Interviewer: What kind of surface does this nanobody cover on its target, a lysozyme inhibitor LprI-like N-terminal domain-containing protein from Pseudomonas?

Designer: A mostly helical face, rich in aspartate and glutamate, with some nonpolar patches and loops at its edges. Nothing here is measured in a lab: the structures are predicted, and each effect is judged by a computed score for the interface.

Interviewer: Numbering runs sequentially along each chain, without an antibody scheme.

The target is: MKSIFLALALIATGAHAAEESENNPCDAVENDIQTLECSAYSRSTAEDLLKDNYASLNERMQAAYGKNPTQLADITAKLKTAQQQWLKTRDADCAVEAFPATAGSKAFTIAQNDCVARMSDERSEFLESIGQE

The starting nanobody is: QLQLVETGGGLVKPGGSLRLSCVVSGFRRLPFYMAWVRQAPGKELEWVSSIYRPRGKTYYEDSVKGRFTISTDNAKNTLYLQMSSLKPEDTAVYYCARIRAYRFDPDYWGQGTQVTVSS

Co-folded model of the target and the binder:
């Protein structure tokens, strides 16, 4: 994982360590246990972003359609259905993507976490774009 | 498309202050996960600060902690970096960026604004 973010964080710890700096397990990955921790952190971060984007979209729909209860109820129901079906599709696709690894192994869990993180990040992009052309 | 435009750079004496602005244009809202990065002459890019807006979380690299403050104004679709107690080593081109939750890499960034700290 050779991101600019990871390289910059490592450099920043050289001269004056901050007492309460947040540790990102993706900053210094040297073994399989740390790879697993990074994959879980990445998944958690992407799922939080997804939840926050879904909530934001509902707030925008309320603001746009709140004076038309029938229209608001209709679009809100469509969004809820789409999200529930998408979550099921995400989890199923990620089980397929992880299939080459042995079930129950660290490699399987890493592959599943990375897939969930990637797909959730992409879904967040879609949800953010709704309501603009 | 998502576009990021940095302004507010300039020449300032050591100990001085500057406020950088990053205006997000297009039909998108201000991204939830954003950062400031910088590149000094002849050096690699350096992460400076990040913000995750929905949860109010801010992050700073050690050398700027206590001197720089990252913030947003959602009504203006603008990200800010308030810089105080500036030092010559803060001289760099400063870029505003959107950070992906997957891999934490910037995937959109602007053209940058020059900050020069010199006597």
């Amino acid at each position: 994982m050779k991101s600019i973010f990871l390289a910059l964080a490592l450099i920043a710890t050289g001269a004056h360590a901050a007492e309460e700096s947040e540790n990102n397990p993706c900053d210094a990955v040297e073994n399989d246990i740390q790879t697993l921790e990074c994959s879980a952190y990445s998944r958690s971060t992407a799922e939080d972003l997804l939840k926050d984007n879904y909530a934001s979209l509902n707030e925008r729909m309320q603001a746009a359609y709140g004076k038309n209860p029938t229209q608001l109820a209709d679009i809100t129901a469509k969004l809820k259905t789409a999200q529930q079906q998408w979550l099921k599709t995400r989890d199923a696709d990620c089980a397929v993507e992880a299939f080459p690894a042995t079930a129950g192994s660290k490699a399987f869990t890493i592959a599943q976490n990375d897939c969930v993180a990637r797909m959730s990040d992409e879904r967040s992009e879609f949800l953010e774009s709704i309501g603009q052309e | 498309q998502l576009q990021l435009v940095e302004t507010g750079g300039g020449l300032v004496k050591p100990g001085g202050s500057l406020r950088l602005s990053c205006v997000v244009s297009g039909f998108r809202r201000l991204p939830f996960y954003m950062a400031w990065v910088r590149q000094a002459p002849g050096k690699e890019l350096e992460w400076v600060s990040s913000i995750y807006r929905p949860r109010g979380k801010t992050y700073y690299e050690d050398s700027v902690k206590g001197r720089f403050t990252i913030s947003t104004d959602n009504a203006k679709n603008t990200l800010y970096l308030q810089m105080s107690s500036l030092k010559p080593e803060d001289t760099a081109v400063y870029y505003c960026a959107r950070i992906r939750a997957y891999r934490f890499d910037p995937d959109y960034w602007g053209q940058g604004t020059q900050v020069t700290v010199s006597s």

The first mutation is F104V, in CDR3. What happens?

Designer: F104 rests against the target's Y41 and T45. With valine, predicted affinity falls. The binder shifts, and V104 only grazes target I4 and N24, probably being too short to fill the phenylalanine's place. The starting design remains the parent, the best so far, on which each mutation is made.

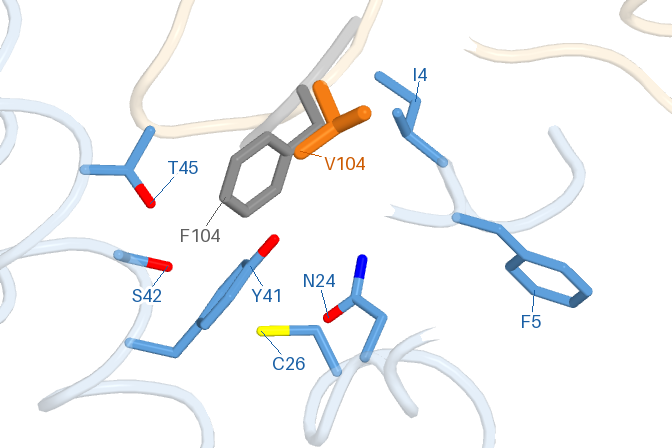
F104V near target Y41, T45, I4 and N24, with the old side chain gray, the new one orange and target residues blue. The close-ups each come from a single predicted structure, whose polar contacts are dashed; the discussion ignores those that don't recur across predictions.

Interviewer: What about Y52L, in CDR2?

Designer: The binder's Y52 lies against target L49 and hydrogen-bonds to target D52. The mutant is far inferior by the score. No reliable binding arrangement emerges, so I can only suggest that the ring and hydroxyl are missed.

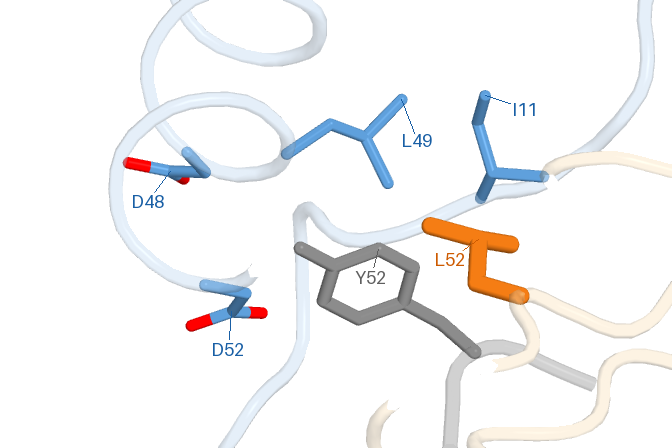
Y52L, shown with target D48, L49 and D52.

Interviewer: And Y52R?

Designer: It replaces the same contacts with target L49 and D52, and the predicted effect is negative. The binder moves, leaving arginine just brushing target T45 and L49. A positive charge near acidic residues apparently cannot substitute for tyrosine's fit.

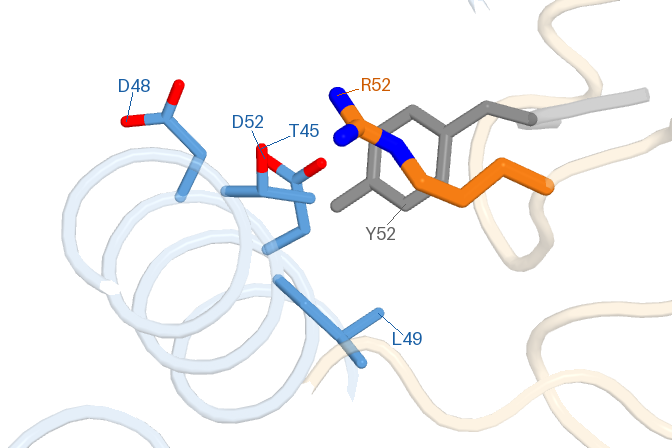
Y52R beside target T45, D48, L49 and D52.

Interviewer: How does F104A fare?

Designer: Again the ring on target Y41 and T45 is replaced, and predicted affinity decreases. In the altered pose, alanine makes only glancing contact with target L6 and L10. Like valine, it probably offers too little surface.

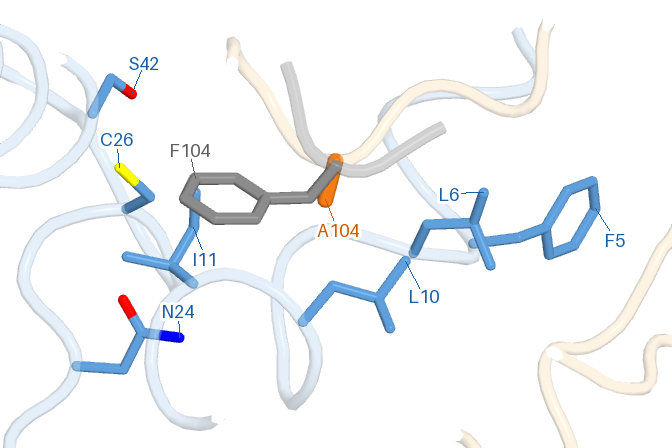
F104A with target L6, L10, C26 and S42.

Interviewer: What does P54S do in CDR2?

Designer: P54 sits against target D52. The serine version is predicted to bind more tightly and becomes the parent. S54 hydrogen-bonds to that aspartate, which proline cannot do. The binder also resettles: its Y33 meets target T45, and its R29 leaves the like-charged target R60, though its R28 now touches that residue. Both the new bond and the repositioning may contribute.

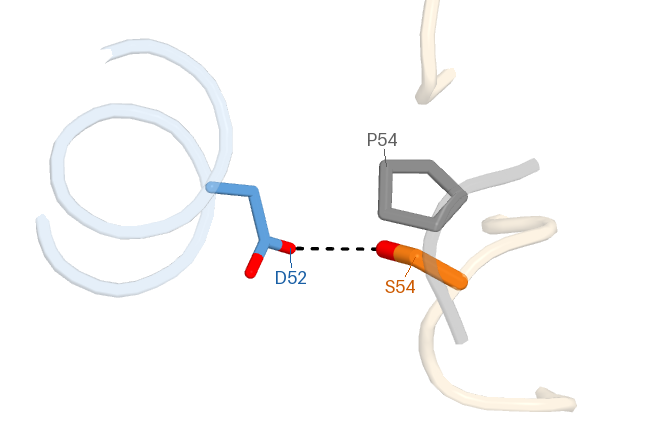
P54S next to target D52.

Interviewer: With S54 carried forward, what about P31L in CDR1?

Designer: P31 scarcely reaches target E128. Predicted affinity falls sharply with leucine, and the binder cannot be placed with confidence. So faint a contact doesn't explain that; perhaps proline's rigidity shapes the loop.

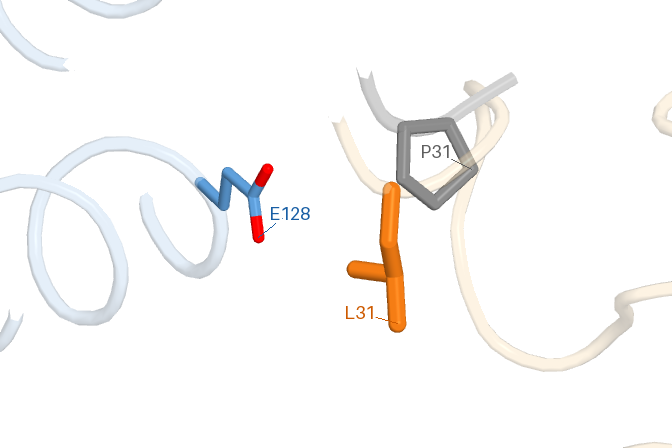
P31L with target E128.

Interviewer: And R100L, in CDR3?

Designer: In this parent, R100 leans on target D121. The predicted effect is strongly negative. Leucine touches target D121 and E125 in a shifted pose, and the binder's F104 loses target S42. A greasy side chain probably suits these carboxylates less than a positive one.

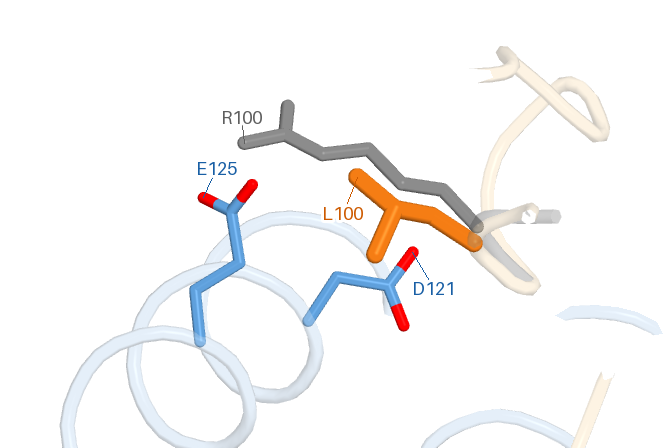
R100L beside target D121 and E125.

Interviewer: What happens with Y52Q?

Designer: Y52 now nestles against target D48, L49 and D52, hydrogen-bonding to the backbone of the first two and to the third. The mutant is predicted to bind much more weakly. Glutamine only skims target T45 and L49, and as the binder moves, its R55 loses a salt bridge to target D52. Polarity alone seems insufficient.

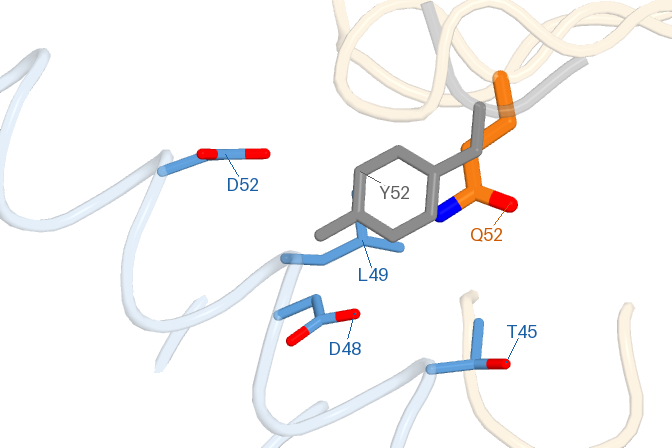
Y52Q among target T45, D48, L49 and D52.

Interviewer: What does the F104W trial show?

Designer: Here F104 spreads across target N24, C26, Y41, S42 and T45. Predicted affinity is essentially unchanged, so the parent keeps phenylalanine. Tryptophan covers the same patch apart from N24. Taken with valine and alanine, this suggests that a large ring suits the site, with no benefit from further bulk.

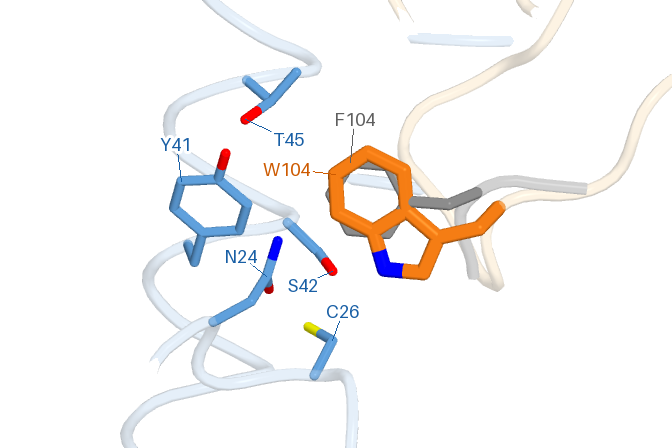
F104W with target N24, C26, Y41, S42 and T45.

Interviewer: How about R55F, in CDR2?

Designer: R55 lies along target D48 and forms salt bridges with it and target D52. Predicted affinity decreases steeply. Phenylalanine still touches D48, but the pose changes. An uncharged ring cannot pair with either aspartate, which is the likely cost.

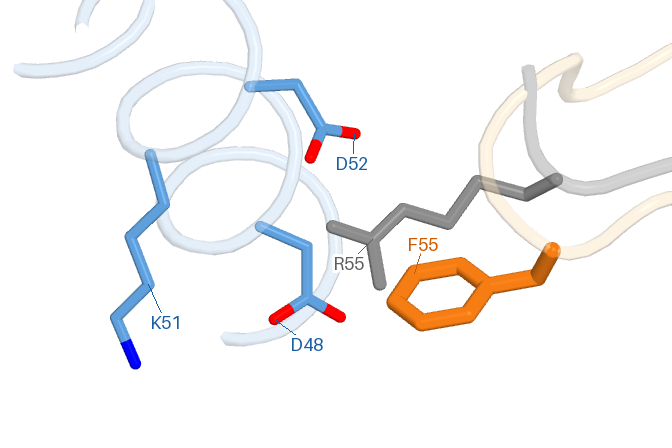
R55F near target D48, K51 and D52.

Interviewer: And Y33N, in CDR1?

Designer: Y33 covers target T45 and L49. By the score, asparagine is greatly inferior. There is no dependable pose to inspect, but a short polar side chain would plausibly be a poor partner for that largely nonpolar patch.

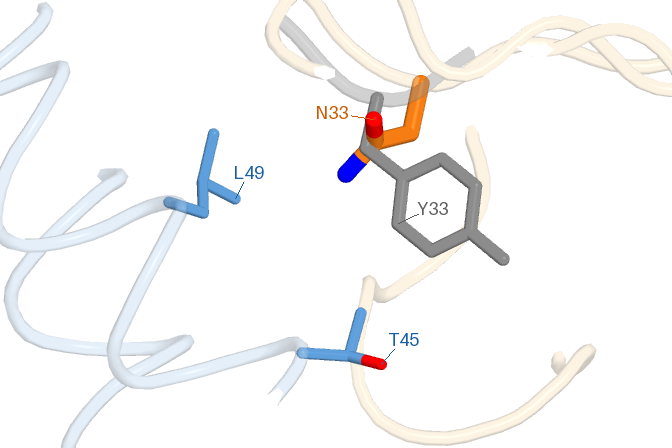
Y33N with target T45 and L49.

Interviewer: What comes of Y52F?

Designer: This removes only the hydroxyl from the tyrosine that contacts and hydrogen-bonds to target D48, L49 and D52. The predicted effect is large and negative. The ring still meets D48 and L49, but the hydrogen bonds vanish, and the binder shifts, its Y33 losing target T45 and L49. The hydroxyl appears to help anchor the whole pose.

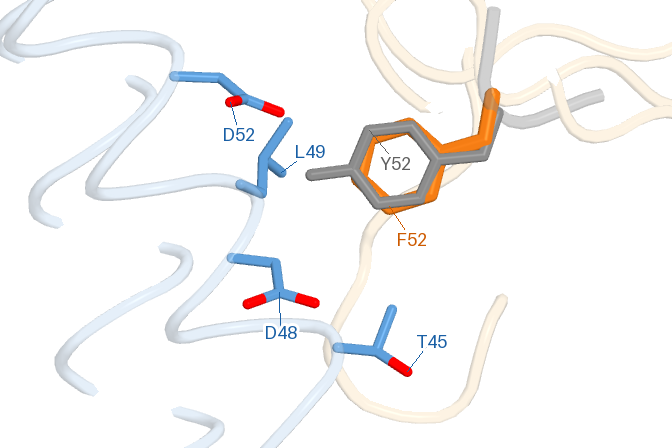
Y52F alongside target T45, D48, L49 and D52.

Interviewer: What about I99V, in CDR3?

Designer: I99 has no consistent contact with the target. The score stays about level, and the parent is retained. Valine makes no lasting contact either, so trimming one carbon here seems to matter little.

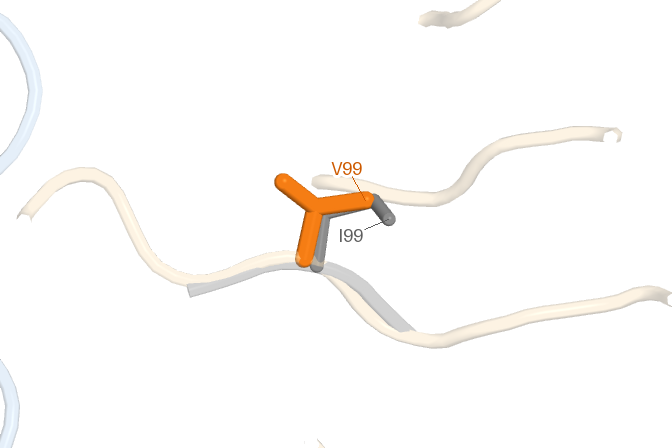
I99V, with no target residue close enough to be drawn.

Interviewer: And R28N, in CDR1?

Designer: R28 touches target R60, hydrogen-bonds to the backbone of target G131, and bonds through its own backbone to target Q132. Predicted affinity falls a long way. Asparagine keeps only the G131 bond. In the shifted binder, F27 loses target Q132, and R29 gains a hydrogen bond to target S56 but again approaches the positive target R60. Lost contacts and charge repulsion may both count.

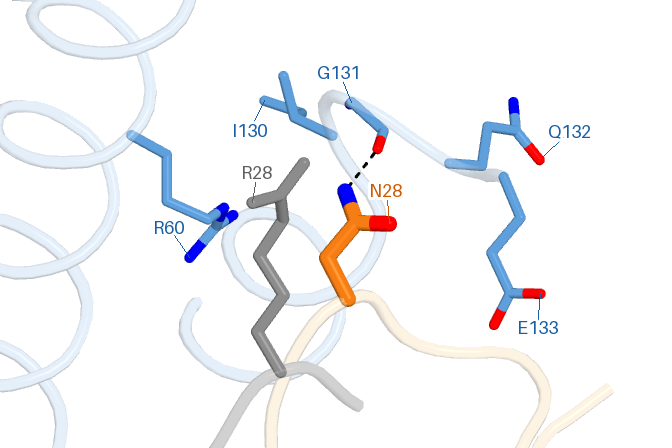
R28N near target R60, G131 and Q132.

Interviewer: What does Y33L do?

Designer: It replaces the ring lying on target T45 and L49. Predicted affinity rises, so L33 joins S54 in the parent. Leucine itself only brushes those residues, but the binder's F32 now reaches target L49, and its R103 backbone hydrogen-bonds to target S42. Some contacts of binder R28 and F104 disappear, so the explanation is uncertain. Leucine may let its neighbours settle while keeping a nonpolar character that asparagine lacks.

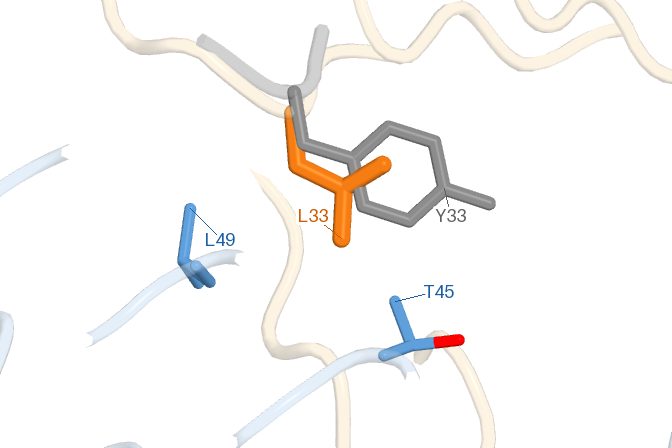
Y33L beside target T45 and L49.

Interviewer: How does Y52Q behave in this parent?

Designer: Y52 has the same hydrogen bonds and now contacts target T45 as well as D48, L49 and D52. Glutamine is again far inferior by the score. It rests on target L49 with none of those bonds, and the binder's R29 loses a salt bridge to target E59. A flexible amide apparently cannot replace a hydroxyl held on a ring.

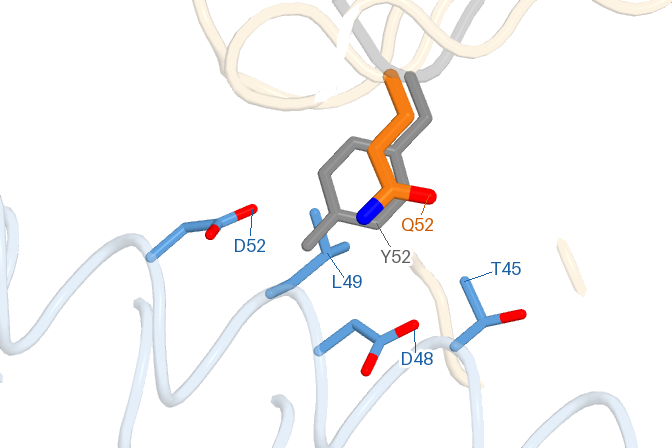
Y52Q with target T45, D48, L49 and D52.

Interviewer: And P31L, with L33 present?

Designer: P31 still only grazes target E128. Predicted affinity decreases greatly. Leucine's contact there is just as faint, but the binder moves, and its Y52 loses target T45 and D48. That fits an indirect, structural role for proline.

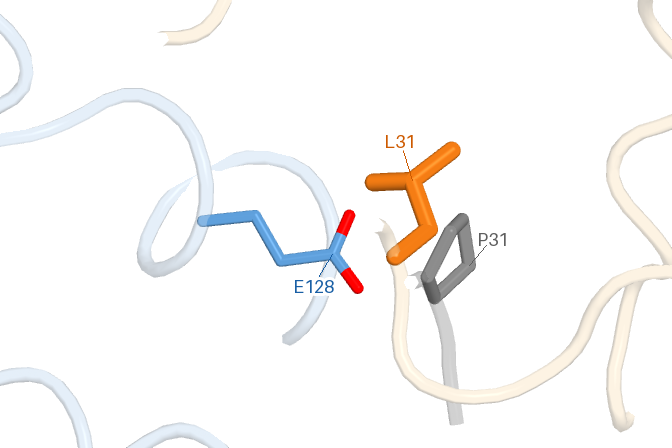
P31L near target E128.

Interviewer: What about R100L in the same parent?

Designer: R100 still lies against target D121. The mutant is predicted to bind far more weakly. Leucine keeps that contact, but the pose changes, and the binder's K57 and T58 come away from target E22. As before, touching this acidic patch seems insufficient without a complementary charge.

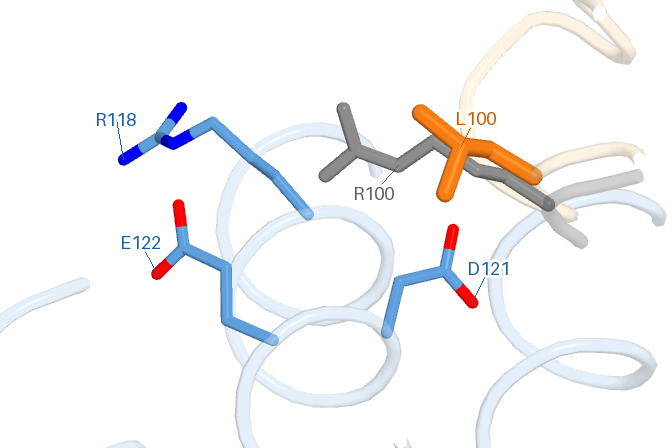
R100L with target R118, D121 and E122.

Interviewer: Which design is best overall?

Designer: The one carrying P54S and Y33L. It is far superior to the start by the score, and its interface is predicted with confidence.

Its sequence is: QLQLVETGGGLVKPGGSLRLSCVVSGFRRLPFLMAWVRQAPGKELEWVSSIYRSRGKTYYEDSVKGRFTISTDNAKNTLYLQMSSLKPEDTAVYYCARIRAYRFDPDYWGQGTQVTVSS

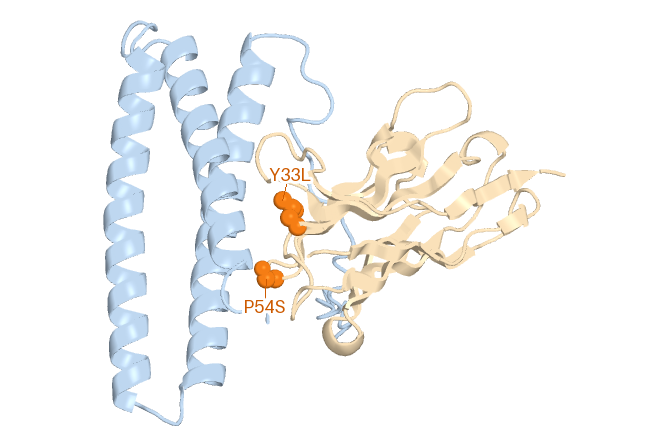
The whole final complex, with the target pale blue, the binder pale orange, and the side chains changed by Y33L and P54S as orange spheres.

Interviewer: So what does this target want from a binder?

Designer: The predictions favor hydrogen-bond donors and positive charge facing its acidic residues. In CDR2, that means Y52, with both ring and hydroxyl, plus S54 and R55, gathered around target D48, L49 and D52. In CDR3, they favor R100 by target D121, and phenylalanine or tryptophan at 104 over target Y41 and T45. In CDR1, they favor R28 by target Q132, proline at 31 and leucine at 33. The binder's F32 on target L49, and its R98 salt bridges to target E125 and E128, also support the modelled interface, though no trial tests them.

The changes they disfavor in the binder are nonpolar replacements for R55 or R100, asparagine at 28 or 33, leucine at 31, small side chains at 104, and every substitute tried for Y52, even phenylalanine.